The target was an acyltransferase from Lactobacillaceae, possibly a single domain of the enzyme. The binding site lay mainly along its C-terminal helix and took in the nearby N-terminus.

Target sequence: MINLGTNGPPTKHDINSVLKTVGSKRQIFWINTRVPRHWQNTTNRLISQTAKKHANVHVVNWYRASKGHAGWFASDRVHVDLTGAIHYTHTLAAEIAKDLN

The binder was a 121-residue nanobody with this starting sequence: QVQLVESGGGLVQAGGSLRLSCTASGYTFSTYDHAWYRQAPGKERELVAAISSGGITSYADSVKGRFTISRDNTKNTVSLQMDSLKPEDTAVYYCNALKIDYDEYSFELFWGQGTQVTVSS

Co-folded model of the target and the binder:
């Protein structure tokens, strides 16, 4: 299961709904965010805290992977461009390989 | 049954070239993204080069200008041409196939077993 962090901070209800739906046996890959928004750090902290509490939740650290790569983003600095999409996908793939192998 | 089989690894002198090939079966090759990763002993597996289902390529900074990824949807192969090889390129090289379904929030990921590349100084 993949969850995207670009839509702002999830509520505790949103988190609990996902965990209830997926259960403890399915793996959740939660992608954190790099956006020029005031809620970025709150969202990333919540994703990390959830992963610490639930062994089936893994952080895909796009925030770290995209550091220093303004060229991976479209002009809005939120959405990836074509090069960024490849790196986004493979940041996810690298975490999956690490956690499912 | 999905299989990804890497070939073309071996021992080569610094400055030399190798061409890696990955032959795929058991899935619809043309709809997947493909990539080459490498892992040196004691290090994490790292992305080397990727090619999207639409043909868009990307490279790690350390290999840009020396390596070229390509795909052949007719032969179900993804290839990595490695030129100007350096001892730091020594690693096990893995191909993969990845398809992300953003509508279903799901993915399929397949890995090959790897091929050793050793670059002597």
């Amino acid at each position: 299961m993949i969850n995207l962090g670009t839509n702002g901070p999830p509520t505790k209800h949103d988190i609990n709904s996902v965990l209830k739906t997926v259960g403890s046996k399915r793996q959740i890959f939660w992608i954190n965010t790099r956006v020029p928004r005031h809620w970025q750090n709150t969202t990333n902290r919540l994703i990390s805290q959830t992963a610490k509490k639930h062994a089936n939740v893994h952080v895909v650290n796009w925030y770290r992977a995209s550091k220093g790569h303004a060229g991976w983003f479209a002009s809005d600095r939120v959405h990836v461009d074509l090069t960024g999409a490849i790196h986004y996908t493979h940041t996810l793939a690298a975490e999956i390989a690490k956690d499912l192998n | 049954q999905v299989q990804l089989v890497e070939s073309g690894g071996g021992l080569v002198q610094a400055g030399g070239s190798l061409r890696l090939s990955c032959t795929a079966s058991g899935y619809t090759f043309s709809t997947y993204d493909h990539a080459w990763y490498r892992q040196a002993p004691g290090k994490e597996r790292e992305l080397v080069a990727a090619i999207s289902s639409g043909g868009i390529t990307s490279y790690a900074d350390s290999v840009k200008g020396r390596f070229t990824i390509s795909r052949d949807n007719t032969k179900n192969t993804v290839s990595l041409q490695m030129d100007s090889l350096k001892p730091e390129d020594t690693a096990v090289y893995y191909c993969n196939a990845l398809k992300i379904d953003y509508d279903e929030y799901s993915f399929e990921l397949f890995w090959g077993q790897g091929t050793q590349v050793t670059v002597s100084s």

Residues were numbered sequentially along each chain, not by an antibody scheme. All structures and outcomes came from computation, and none was measured experimentally.

In the starting model, binder CDR2 residues Ile56 and Ser58 covered target Leu82, Ile86 and His87, while binder Tyr37, Leu47 and Ala50 surrounded target His90. CDR3 reached target Ile2, Thr89, Leu92 and Ile96, and framework Trp111 rested on target Ala97. Each candidate was made from the best design so far, the incumbent, and compared with it.

The Y59S+N96H+L109M candidate's predicted affinity for the target increased greatly, and it became the incumbent. In CDR3, Met109 kept leucine's contact with target Ile96 and added Ala93, plausibly because its flexible chain suited this nonpolar patch. Binder positions 59 and 96 still only grazed the helix, and Tyr37 lost a hydrogen bond to the backbone of target His90. No single substitution could be credited.

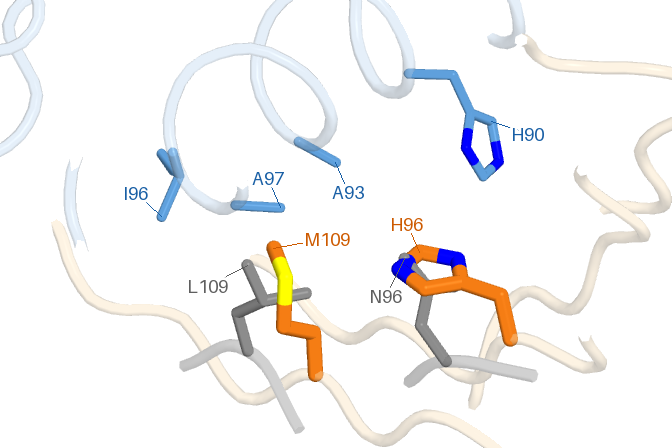
L109M and N96H near target His90, Ala93 and Ile96, with old side chains gray, new ones orange and target residues blue. In every panel, a dashed line is a polar contact in that particular model; the text goes by what most predictions agree on, which may be fewer bonds.

Following H34E+H96G+Y105Q, the binder was predicted to bind much more weakly. CDR3 position 105 exchanged packing against target Met1 for a backbone hydrogen bond with Ile2, and binder Glu44 gained target Lys98. Gly96 lost marginal contacts, and CDR1 position 34 had no steady contact either way. These changes did not explain so large a loss.

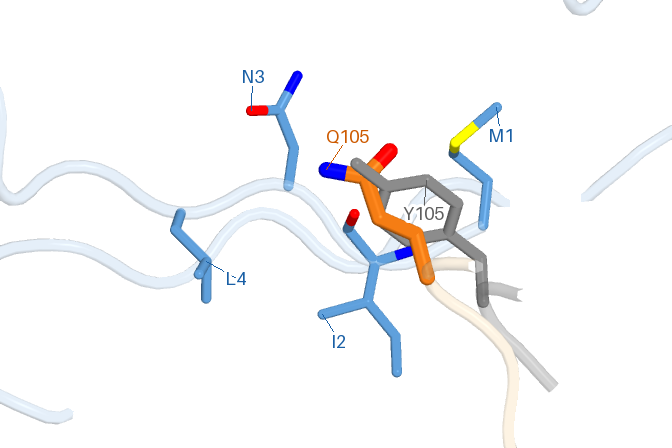
Y105Q beside target Met1, Ile2, Asn3 and Leu4.

Versus the incumbent, the A35S+S59V candidate was predicted to be the weaker binder. Ser35 in CDR1 brushed target His90 as alanine had, while Val59 in CDR2 lost a faint contact with target His87. The contacts offered no clear cause.

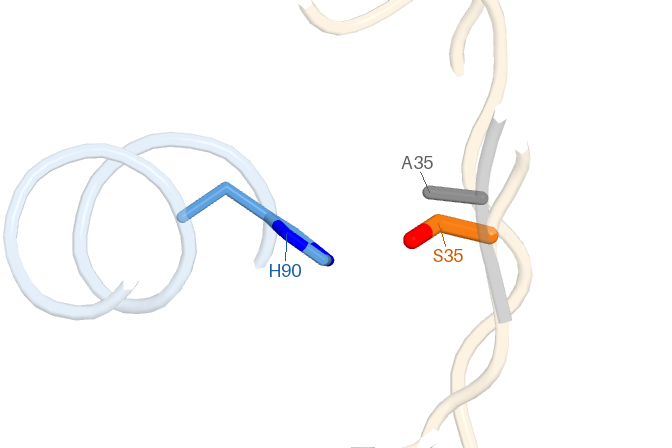
A35S next to target His90.

The I56H+Y102W candidate's computed affinity increased, and both substitutions were carried forward. In CDR3, Tyr102 had hydrogen-bonded to target Thr89, whereas Trp102 lay against Met1, Ile31, Tyr88, Thr89 and Leu92. His56 retained isoleucine's contacts with target Leu82 and Ile86, and binder Ile100 lost target Leu92. The broad indole probably suited its largely hydrophobic surroundings, although its effect was not isolated.

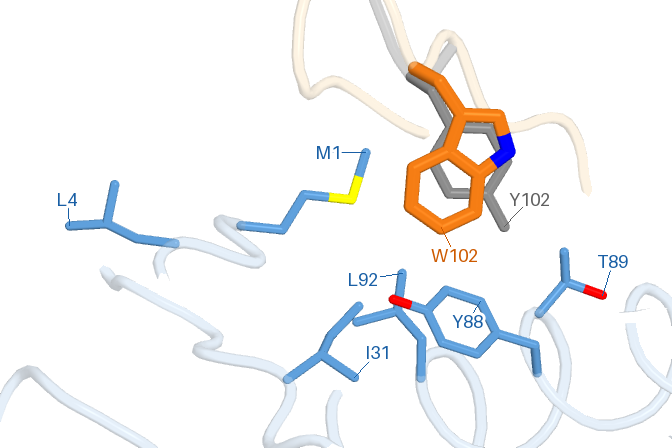
Y102W among target Met1, Ile31, Tyr88, Thr89 and Leu92.

Following H56K+Y105W, the binder was expected to bind far more weakly. Both new side chains reached further, Lys56 in CDR2 adding target Thr83 and Trp105 in CDR3 adding target Ile2. However, binder Trp102 lost target Ile31 and Leu92, suggesting that the added contacts came at the expense of more useful packing.

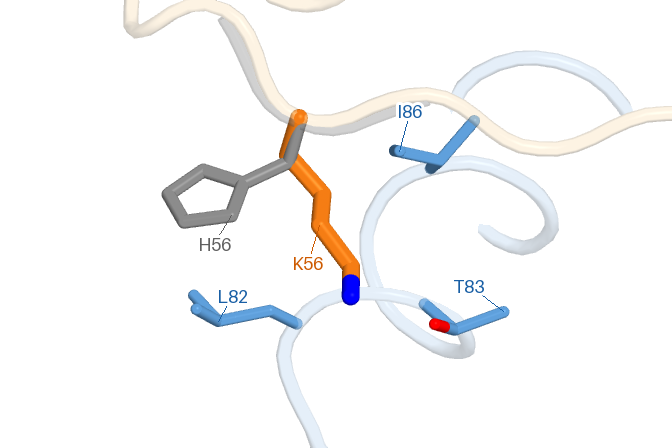
H56K alongside target Leu82, Thr83 and Ile86.

Against the incumbent, A50N+F107A was predicted to be much the weaker binder. Ala50 in CDR2 had sat against target His90, and Phe107 in CDR3 against target Ile96. The candidate could not be placed reliably, so its contacts were unknown. Crowding beside His90 or loss of hydrophobic cover over Ile96 could have contributed.

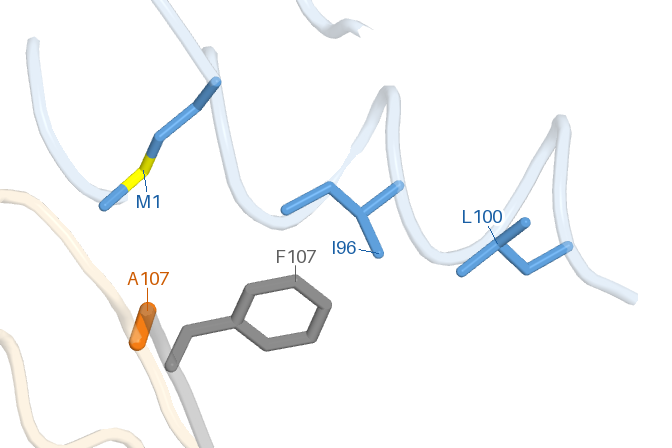
F107A laid onto the incumbent's pose, with target Met1, Ile96 and Leu100.

The I100S+F107L candidate's modelled affinity decreased. In CDR3, the small, polar Ser100 gave up isoleucine's packing against target Met1 and Thr89, and Leu107 met target Leu92 instead of Ile96. Binder Leu98, Trp102 and Tyr105 also lost contacts. Gains by framework Tyr37 and Glu44 apparently did not offset the looser loop packing.

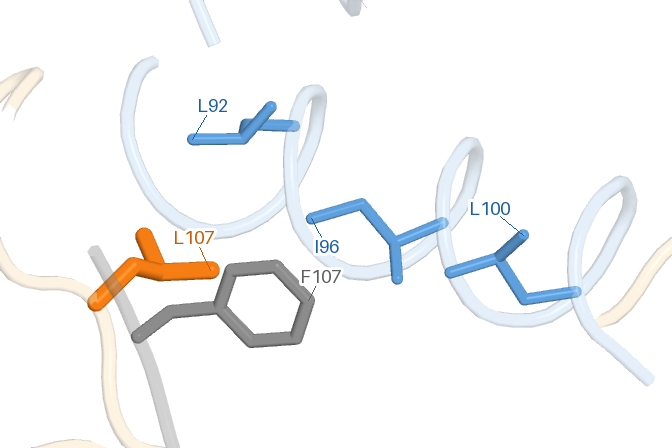
F107L with target Leu92, Ile96 and Leu100.

Following K99R+W102L, the binder was predicted to bind more weakly. Leu102 kept only target Met1 from the patch that tryptophan had covered, and binder Ile100 lost its own contact with Met1. CDR3 position 99 had no steady contact before or after. Leucine, although hydrophobic, was probably too small to span the patch.

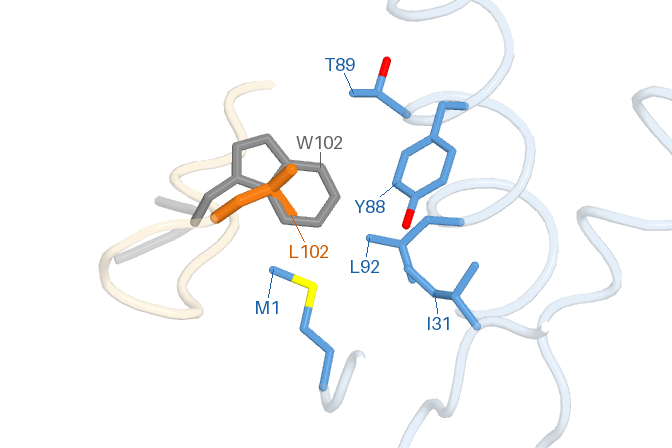
W102L facing target Met1, Ile31, Tyr88, Thr89 and Leu92.

Versus the incumbent, I100T+S106I+M109F was computed to be a far weaker binder. Of these CDR3 residues, Ile100 had contacted target Met1 and Thr89, Ser106 had grazed Met1, and Met109 had covered Ala93 and Ile96. No dependable binding arrangement emerged, so added polarity at position 100 could not be distinguished from added bulk at the others as a cause.

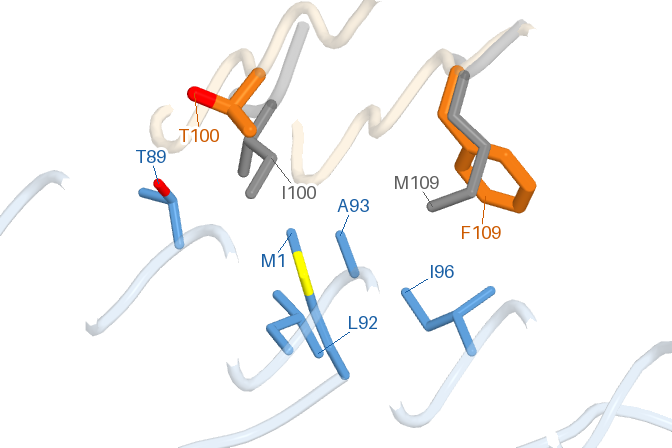
M109F and I100T laid onto the incumbent's pose, with target Met1, Thr89, Ala93 and Ile96.

The W102R+S106N candidate's predicted affinity decreased. Arg102 held none of tryptophan's contacts, and Asn106 lost a slight touch on target Met1. Binder Leu98 and Tyr105 also lost packing, although His56 gained a hydrogen bond to the backbone of target Thr83. A charged side chain was probably a poor match for the nonpolar surface around target Ile31 and Leu92.

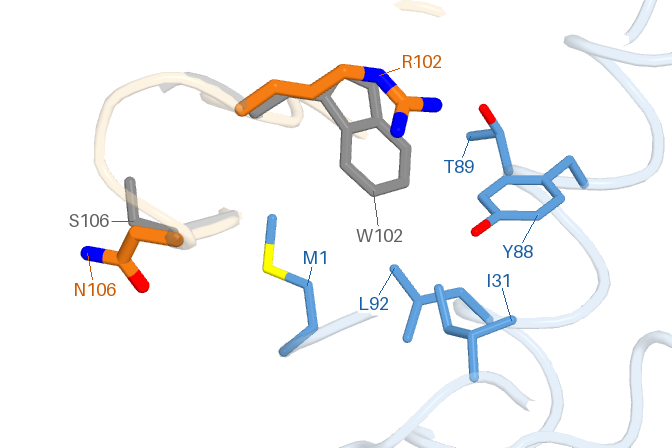
W102R and S106N near target Met1, Ile31, Tyr88 and Leu92.

Following A35M+T57S, the binder was expected to bind more weakly. Ala35 had only skimmed target His90, whereas Met35 pressed against Ile86, and CDR2 position 57 lost its light contact there. The pose shifted, drawing binder Leu47 and Ala50 off target His90 and onto Ile86 and Leu82, respectively. The longer side chain may have displaced the helix from its seat.

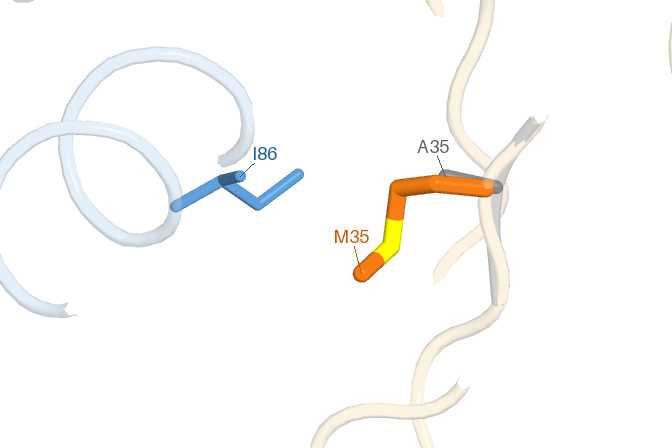
A35M beside target Ile86, with the old binder laid onto the new pose.

Relative to the incumbent, S58P+W102F was predicted to be much the weaker binder. Ser58 had packed against target Ile86 and His87 and hydrogen-bonded to the latter, while Trp102 had covered the patch around target Tyr88. Proline removed the hydroxyl and phenylalanine offered a smaller ring, but without a trustworthy pose either explanation remained tentative.

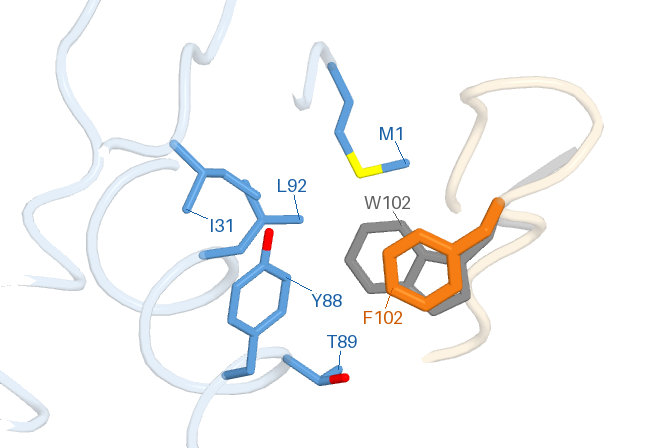
W102F with target Met1, Ile31, Tyr88, Thr89 and Leu92.

The T57A+Y105G candidate's computed affinity increased, making it the incumbent. Ala57 still grazed target Ile86, and Gly105 kept only a trace of tyrosine's contact with target Met1. Framework Asp61 gained a hydrogen bond to target His69, while binder Ile100 lost Met1 and Thr89, and Trp102 lost Met1. Glycine may have let CDR3 settle differently, but the contacts alone did not clearly explain the gain.

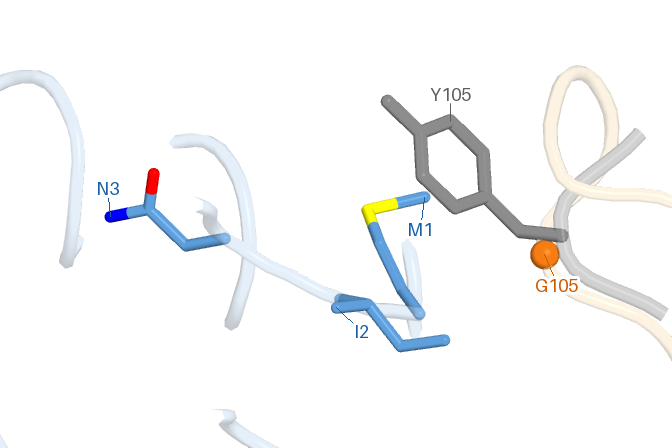
Y105G beside target Met1, Ile2 and Asn3.

Following S58H+W102I, the binder was predicted to bind far more weakly. Ser58 had hydrogen-bonded to target His87, and Trp102 had by then rested on target Ile2, Ile31, Tyr88 and Leu92. The candidate's placement was too uncertain to assign contacts. Histidine may have crowded the helix, and isoleucine probably could not match the indole's reach.

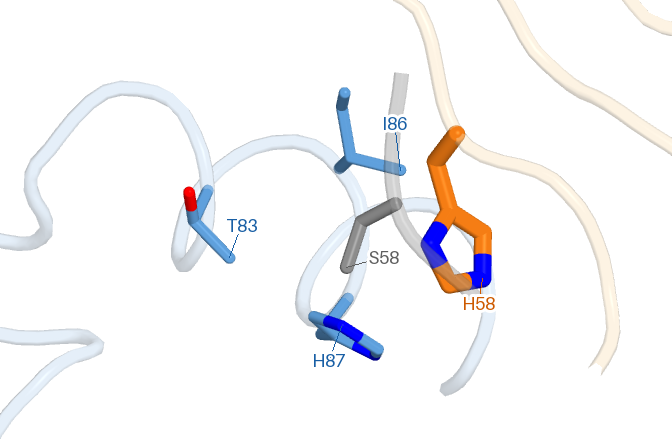
S58H near target Thr83, Ile86 and His87.

Versus the incumbent, A35G+A50T+S58T was modelled as a much weaker binder. Gly35 lost its slight contact with target His90, Thr50 only brushed that residue, and Thr58 lost the hydrogen bond to target His87. Binder Tyr37 and His56 also lost hydrogen bonds, while new contacts formed with target Phe29, Ala97 and Leu100. The branched threonines may have prevented CDR2 from approaching closely.

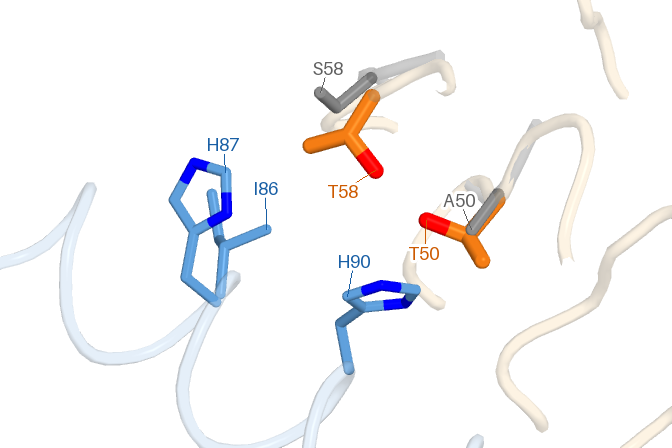
S58T and A50T with target Ile86, His87 and His90, the old binder laid onto the new pose.

The A50P+F107P candidate's predicted affinity decreased. Pro50 kept target His90 and added Ile86, and Pro107 still contacted target Ile96. Binder Ser58 lost Ile86 as Ser52 gained it. The contacts did not account for the decline, though proline's backbone constraints might have played a part.

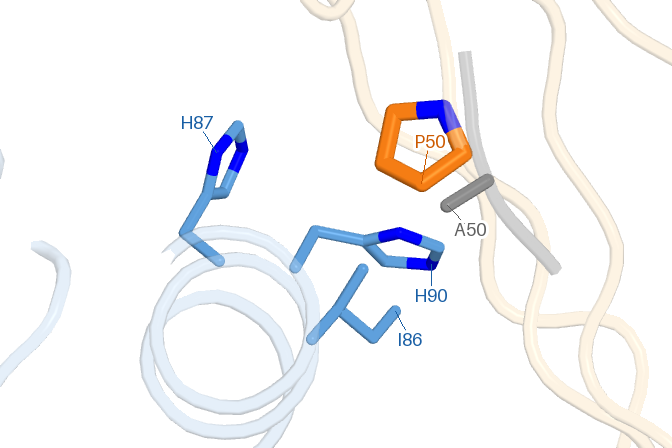
A50P next to target Ile86, His87 and His90.

Following H56G+M109F, the binder was expected to bind much more weakly. Gly56 gave up packing against target Leu82 and Ile86 and a hydrogen bond to Thr83. Phe109 met target Leu100 and Asn101 instead of Ala93 and Ile96. Binder Tyr37 and Leu47 lost their interactions with target His90, which hydrogen-bonded to Ser58 instead, suggesting slippage along the helix.

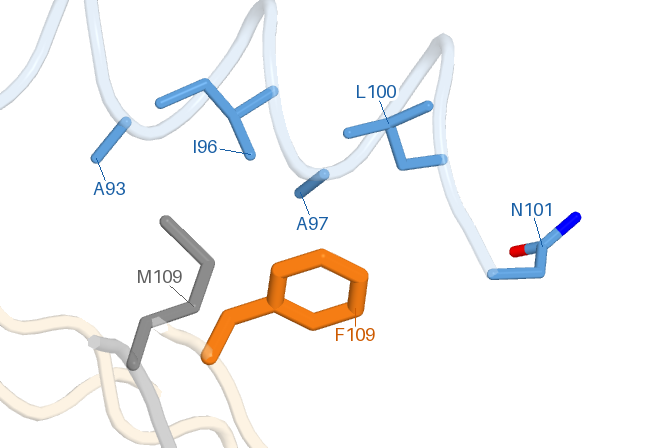
M109F among target Ala93, Ile96, Leu100 and Asn101.

Against the incumbent, L98F+G105L was predicted to be by far the weaker binder. In CDR3, Phe98 extended leucine's contact with target Ala93 to Thr89, Leu92 and Ile96, and Leu105 packed against target Met1. Binder Trp102, however, lost target Leu92. The added bulk may have disturbed its neighbours, although the contacts poorly explained the size of the loss.

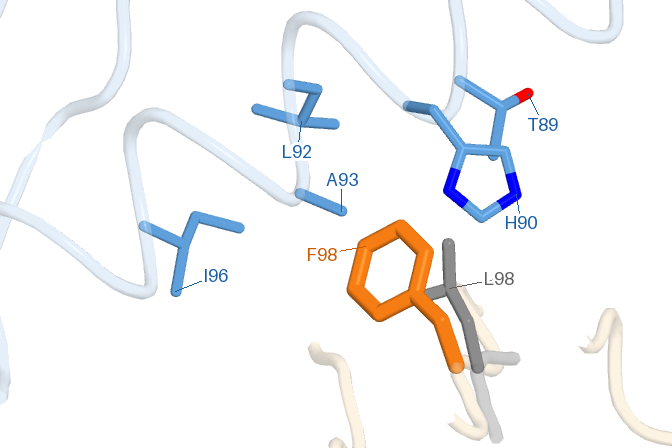
L98F facing target Thr89, Leu92, Ala93 and Ile96.

The best design overall carried I56H+T57A+Y59S+N96H+Y102W+Y105G+L109M. It was predicted to bind far more strongly than the starting nanobody, with moderate confidence in its modelled interface.

Final sequence: QVQLVESGGGLVQAGGSLRLSCTASGYTFSTYDHAWYRQAPGKERELVAAISSGGHASSADSVKGRFTISRDNTKNTVSLQMDSLKPEDTAVYYCHALKIDWDEGSFEMFWGQGTQVTVSS

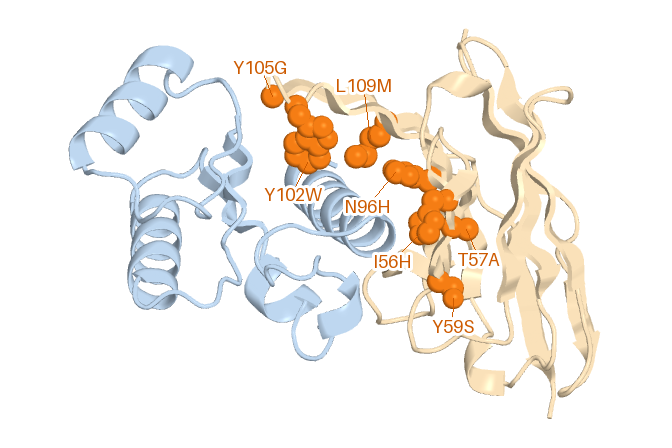
The whole final complex, with the target pale blue, the binder pale orange and side chains that differ from the start as orange spheres.

Overall, the predictions favored hydrophobic CDR3 side chains in specific places: tryptophan at 102 against target Ile2, Ile31, Tyr88 and Leu92, with Leu98, Phe107 and a flexible Met109 covering target Ala93 and Ile96. In CDR2 they favored a small alanine at 50 against target His90, a serine at 58 hydrogen-bonding to His87, and a histidine at 56 that packed against Leu82 and Ile86 while hydrogen-bonding to Thr83. The framework completed the interface, with Tyr37 and Asp61 hydrogen-bonding to target His90 and His69, Glu44 forming a salt bridge with target Lys98, and Leu47 and Trp111 resting on target His90 and Ala97.

The predictions disfavored candidates with smaller or charged residues at binder position 102, larger residues at 35, 50 or 58, phenylalanine at 98 or 109, or no aromatic ring at 107. Position 105 needed no side chain. Because substitutions were always combined, these preferences remained inferences, but additional contacts repeatedly failed to improve predicted binding when the fit around target His90 or the packing of binder Trp102 against target Leu92 was lost.